Interviewer: The target is a bacterial L-rhamnose mutarotase: MQKFGQVIRLKPEHYDEYVKAHAEVWPEVLAQIKASHIQNYSIFHHDGLLFAYFEYVGHDFEGDMAAMAADPITQKWWAWMKPMQQPLPEAGEAWWQNMEQVFELN

The starting binder is an antibody Fv: VH: EVQLVESGGGLVQPGGSLRLSCAASGYLSKIPYLNWVRQAPGKGLEWVGWISPVKGETTYAADFKRRFTFSLDTSKSTAYLQMNSLRAEDTAVYYCAKPPTLKFGGAGGEDVWGQGTLVTVSS VL: DIQLTQSPSSLSASVGDRVTITCSASQDILGLLNWYQQKPGKAPKVLIYFASYLYSGVPSRFSGSGSGTDFTLTISSLQPEDFATYYCQQYYGEPITFGQGTKVEIK

In silico complex, binder last:
């Protein structure tokens, strides 16, 4: 199992739209996330930042991400969501900045 | 990084058949969609269809779905385009390509095109 | 099917000119549009993906804008190496479609 912590900026003019959309995420998007072996996926907002946590329980991360990218409905969901977000400068091409895990309690 | 190389083009008579190959230098599982795109001499780009190596699904543009078939050989990291009942208007350079799409955790994927293989259908 | 209409079909311009090419989609495509450059005898290569994102290694004189149905590729200062044909391509819906192309010739 791999744990991911990620951060990105949410454009302030899109806060209400982003939160409303995530209250009713499209069922096919949710199904594809689960099919790609992602679980315990949460997104938190504070002070213009989105903090994501998820766990990956598959055995081929690159293949599971490619399967997610092969889903036409997921592409449309990302086309709606990504313009509301602003990558941090240090993230570069990664879009979401991966955070270092500094503590774990099992 | 994936590299794509087409092969199998050549001269064929109308009504004939030809199989094109698209060899990938990396694992096919890294490719959400593998596109076939053609370009007749002096003309624009035309989408033939795609195969998803990850999901094993295929879609063909309407003009091709009766005559063209996509397949994969994962052991050789190669995709195939089987063309049957060829016509003069099928004369074109054929590309296999992985254009950029959106991806999880990133803005978009890599753009990869082969150099193309020429099919000439001569009456 | 989603039709993409490019304008103009061809243009001639001088080195240093600002060049604008438009692409109109027959329906909303949510910005799922790429811009390609193709030189004679070569495969296409992407300049702009997702309507407005500059692909890695592409010169900053290229930019993309637009949303919904109307999209624009801009070359802020045309260079001799920019002689090529430019295509828009949508991937919102199947079949995947290309614009008819815009040939840019250097005066």

How does it sit?

Designer: H: and L: mark the heavy and light chains, each numbered sequentially; unprefixed residues are the target's. CDR-H1 and CDR-H2 lie against the helical stretch from E62 to A70. CDR-H3 sets H:F104 among I38, Y41, F54, M65, M68 and W78, while the light chain meets K76, A79, P83 and W95. Nothing here has been made or tested, so all structures and binding effects are predictions.

Interviewer: What does L:Y92→E do?

Designer: This CDR-L3 tyrosine rests against K76. The prediction is essentially unchanged. Glutamate keeps the contact and adds a salt bridge, which may barely repay the cost of shedding water.

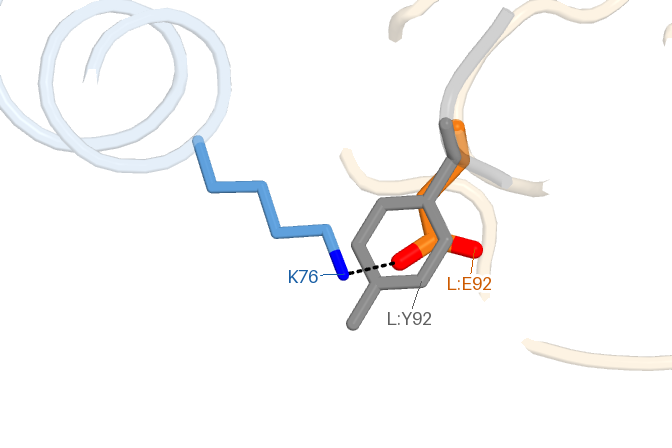
L:Y92→E beside target K76, with the old side chain gray, the new one orange and target residues blue. Each close-up shows one of several predicted models, with close polar atoms joined by dashes; the text counts only contacts that most of the models share.

Interviewer: And L:F50→I?

Designer: The CDR-L2 ring covers A79 and P83. The edit is predicted to impair binding. Isoleucine makes no lasting contact, perhaps because its short, branched side chain cannot reach the helix.

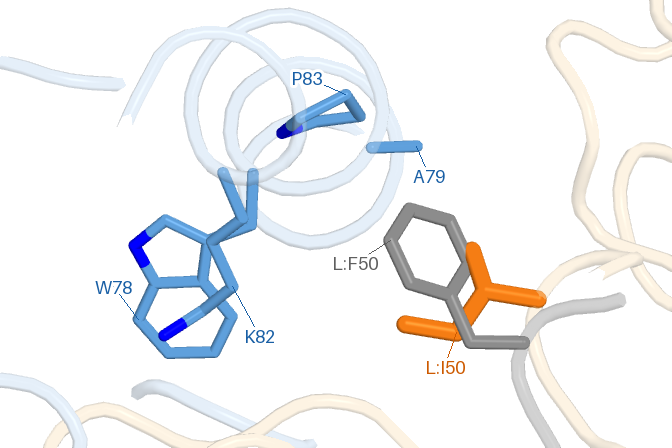
L:F50→I with target W78, A79, K82 and P83.

Interviewer: What about L:Y53→F?

Designer: That tyrosine lies against W95. The calculation has no preference. Phenylalanine does the same, suggesting the hydroxyl contributes little.

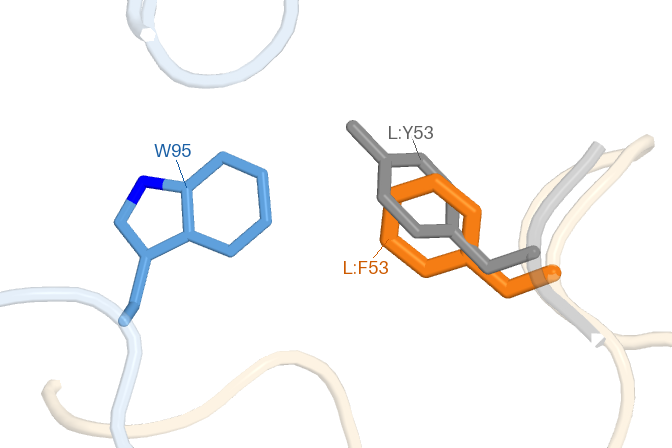
L:Y53→F with target W95.

Interviewer: How does H:P32→Y fare?

Designer: The CDR-H1 proline nestles against A66, A69 and A70. Tyrosine comes out far behind in the prediction. It touches A66, A67 and A70, but H:K30 loses its salt bridge to E62, H:K55 leaves A67 and H:A107 leaves W95. A bulky ring on this close-fitting surface probably shifts the binder.

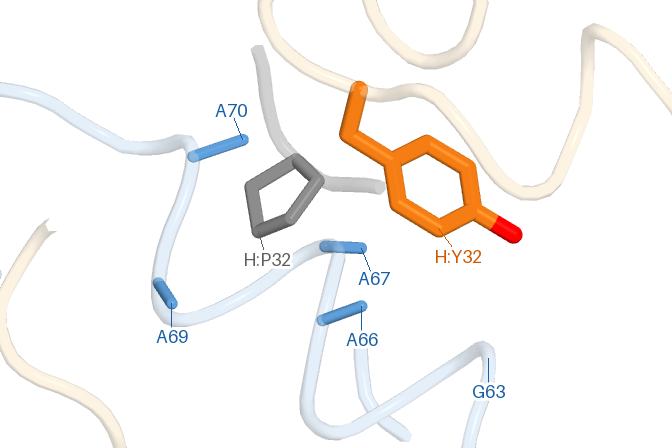
H:P32→Y with target G63, A66, A67, A69 and A70.

Interviewer: What happens with H:G105→N?

Designer: This CDR-H3 glycine only grazes K82, A94, W95 and W96. The edit is predicted to stabilize the complex greatly, and joins the parent sequence. Asparagine lies against W96 and hydrogen-bonds to the backbone of W95 and W96. Its amide seems to engage loop atoms that glycine leaves unused.

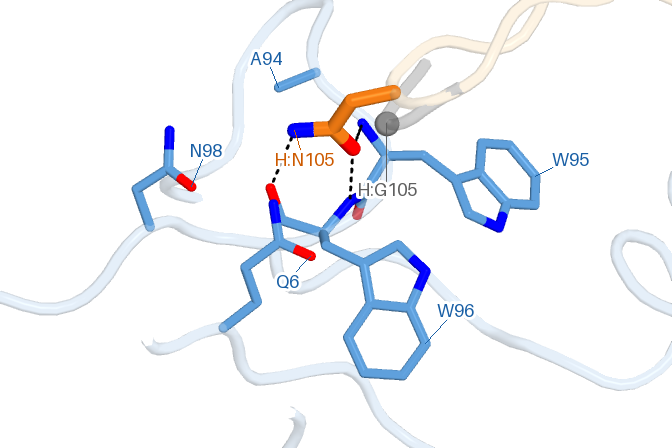
H:G105→N with target Q6, A94, W95, W96 and N98.

Interviewer: And H:K30→R?

Designer: The lysine leans on E62. The two versions are level by the score, so lysine stays. Arginine keeps that contact and forms a salt bridge with D60; either positive side chain appears to suit this acidic patch.

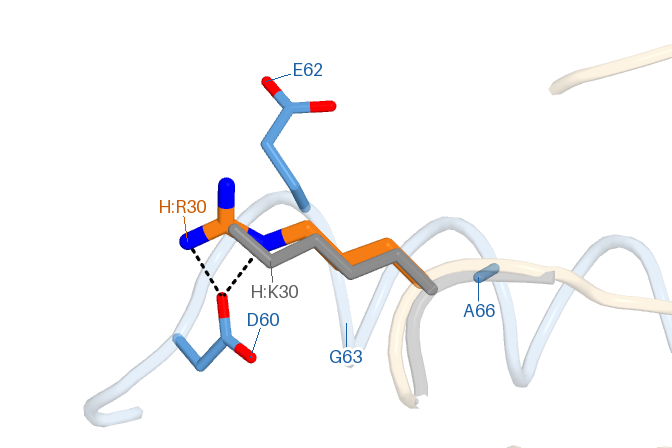
H:K30→R with target D60, E62, G63 and A66.

Interviewer: What about H:S29→T/L:L32→E together?

Designer: H:S29 has no consistent target contact, and L:L32 touches A79. The pair is disfavored by the calculation. Threonine brushes G63 and A66, while glutamate retains A79 and forms a salt bridge with K76. L:S56 gains a hydrogen bond to E93 and the L:Y92 backbone one to K76, but L:L30 loses K76. Polar gains may not replace nonpolar packing here, though neither edit can be blamed individually.

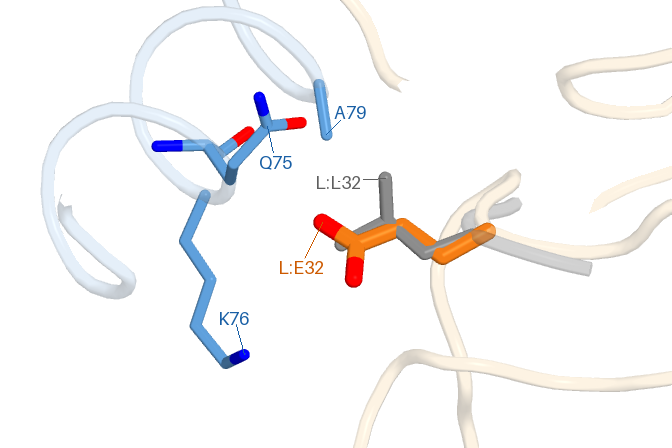
L:L32→E with target Q75, K76 and A79.

Interviewer: What does H:Y33→I change?

Designer: The tyrosine sits on A70 and hydrogen-bonds to its backbone. Predicted binding holds about steady, and the parent sequence stands. Isoleucine still touches A70 without the bond, and H:F104 loses I38. Neither lost contact appears essential.

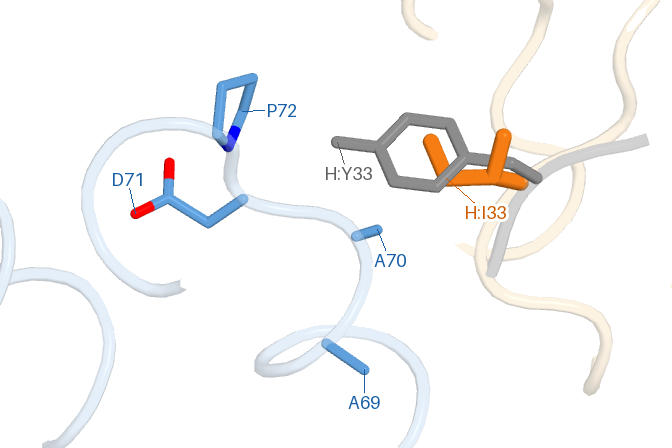
H:Y33→I with target A69, A70, D71 and P72.

Interviewer: And H:T101→I?

Designer: This CDR-H3 threonine scarcely reaches Q75. Isoleucine is predicted to improve binding and is carried forward. It fits against A69 and Q75, so a larger nonpolar side chain probably fills spare room beside the helices.

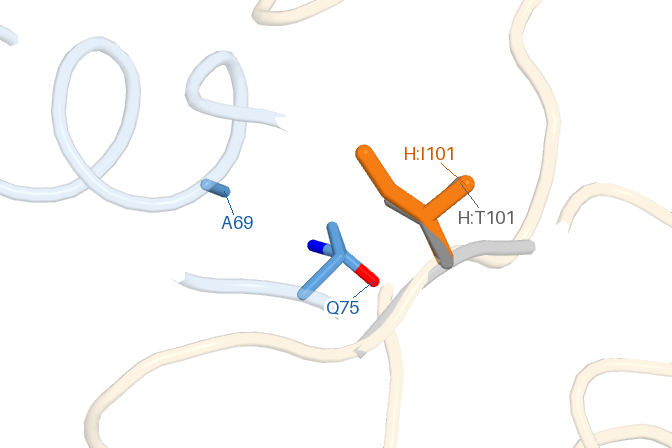
H:T101→I with target A69 and Q75.

Interviewer: How about H:L102→N/L:Y92→D?

Designer: H:L102 lies against W78, A79 and K82, with its backbone hydrogen-bonded to Q75, and L:Y92 touches K76. The combination is far inferior by the score. Asparagine adds a hydrogen bond to K82 and keeps the other contacts except A79; aspartate forms a salt bridge with K76. Putting an amide on a largely nonpolar patch is a plausible cause, but this trial cannot separate the edits.

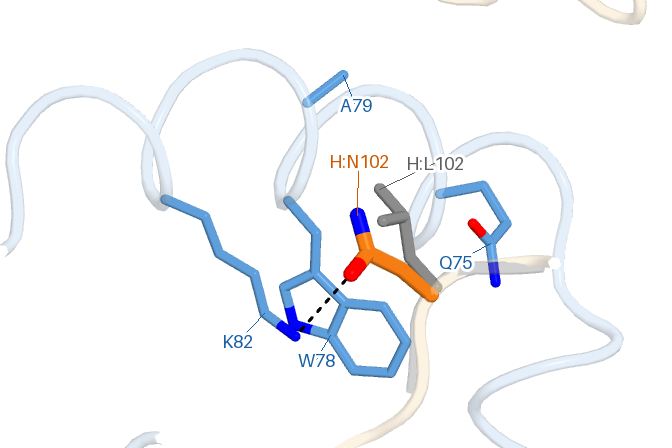
H:L102→N with target Q75, W78, A79 and K82.

Interviewer: What comes of H:N105→Y?

Designer: In the current parent's model, the asparagine only skims Q6, E93 through W96, and N98, so its earlier hydrogen bonds are uncertain. Tyrosine is predicted to destabilize the complex. It reaches F4 and F61 instead, suggesting that a small polar group beside the tryptophan loop is worth more than those aromatic contacts.

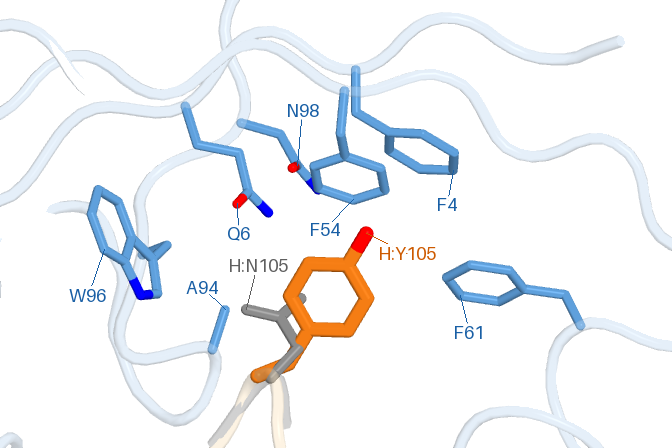
H:N105→Y with target F4, Q6, F54, F61, A94, W96 and N98.

Interviewer: And H:S52→T/L:F50→L?

Designer: H:S52 in CDR-H2 grazes A70, and L:F50 covers A79 and P83. The prediction is about even, and neither edit is kept. Threonine settles against A70, while leucine holds only A79. H:F104 gains Y41 and H:N105 a hydrogen bond to Q6, but H:K55 loses its bond to Q32 and a salt bridge to D71. Leucine may be tolerated because it still reaches the helix, unlike isoleucine, or threonine may be compensating.

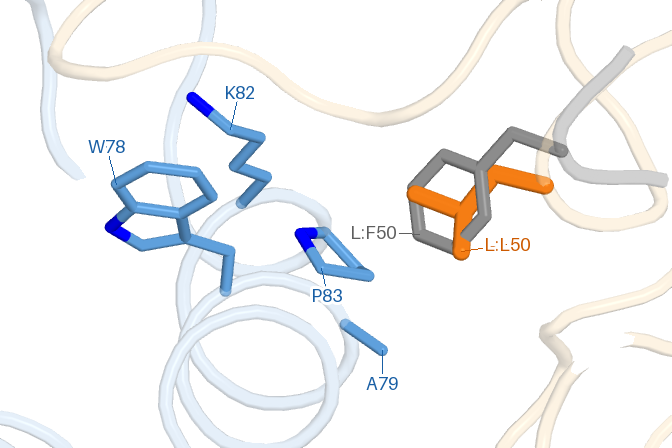
L:F50→L with target W78, A79, K82 and P83.

Interviewer: What does H:I31→L/H:K103→T do?

Designer: H:I31 brushes A66, and the H:K103 backbone hydrogen-bonds to K82. This pair comes out ahead in the prediction, and both edits enter the parent sequence. Those contacts persist, while H:N105 gains packing and a backbone-to-backbone hydrogen bond with W95, and H:I101 loses Q75. CDR-H3 may be seated better, but the credit cannot be divided.

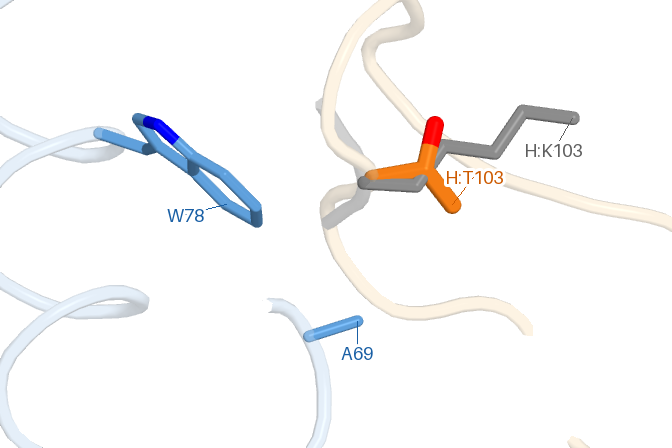
H:K103→T with target A69 and W78.

Interviewer: What about L:Y92→D alone?

Designer: The tyrosine still rests on K76. The calculation finds little difference, so it stays. Aspartate makes a salt bridge and a backbone hydrogen bond to K76, with no evident net benefit, much like glutamate. That points to H:L102→N as the likely cause of the earlier pair's large predicted loss, although the parent differs.

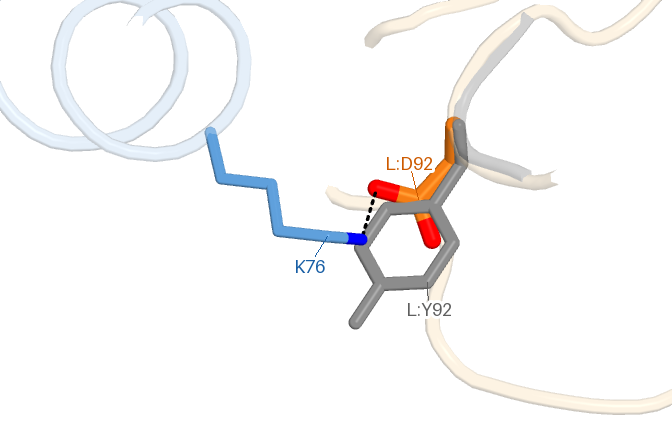
L:Y92→D with target K76.

Interviewer: And H:T103→E?

Designer: The threonine's backbone hydrogen-bonds to K82. Glutamate is disfavored by the calculation. That bond disappears, and the residue merely grazes A69 and W78. H:I101 regains Q75, but H:N105 loses its packing and backbone bond with W95. Lysine and threonine both keep the K82 bond, so a negative charge here may unsettle the loop.

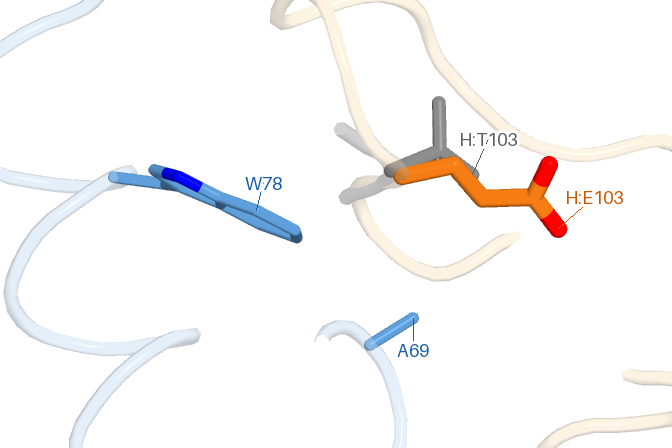
H:T103→E with target A69 and W78.

Interviewer: Which design is best overall?

Designer: The one carrying H:I31→L/H:T101→I/H:K103→T/H:G105→N. It is far superior to the start by the score, and its interface is predicted with confidence.

Its sequence is: VH: EVQLVESGGGLVQPGGSLRLSCAASGYLSKLPYLNWVRQAPGKGLEWVGWISPVKGETTYAADFKRRFTFSLDTSKSTAYLQMNSLRAEDTAVYYCAKPPILTFNGAGGEDVWGQGTLVTVSS VL: DIQLTQSPSSLSASVGDRVTITCSASQDILGLLNWYQQKPGKAPKVLIYFASYLYSGVPSRFSGSGSGTDFTLTISSLQPEDFATYYCQQYYGEPITFGQGTKVEIK

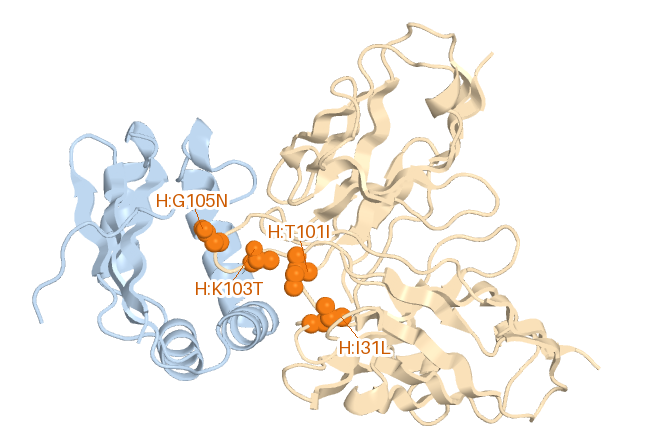
The whole final complex, with the target pale blue, the binder pale orange and the changed side chains as orange spheres.

Interviewer: So what does this target want from a binder?

Designer: The predictions favor a closely fitted CDR-H3: nonpolar H:I101 against A69, H:L102 against W78 and A79, and a small amide at H:N105 beside W95 and W96. The backbones of H:T103 and H:G106 hold K82. H:F104 occupies a hydrophobic pocket, though no trial varies it.

Around that core, they favor compact H:P32 on the alanine-rich helix and a side chain at L:F50 that reaches A79. They accept either tested positive residue at H:K30 and either ring at L:Y53. They argue against bulky rings at H:P32 or H:N105, isoleucine at L:F50, glutamate at H:T103 and probably a polar replacement for H:L102. Salt bridges to K76 bring no predicted gain in any trial.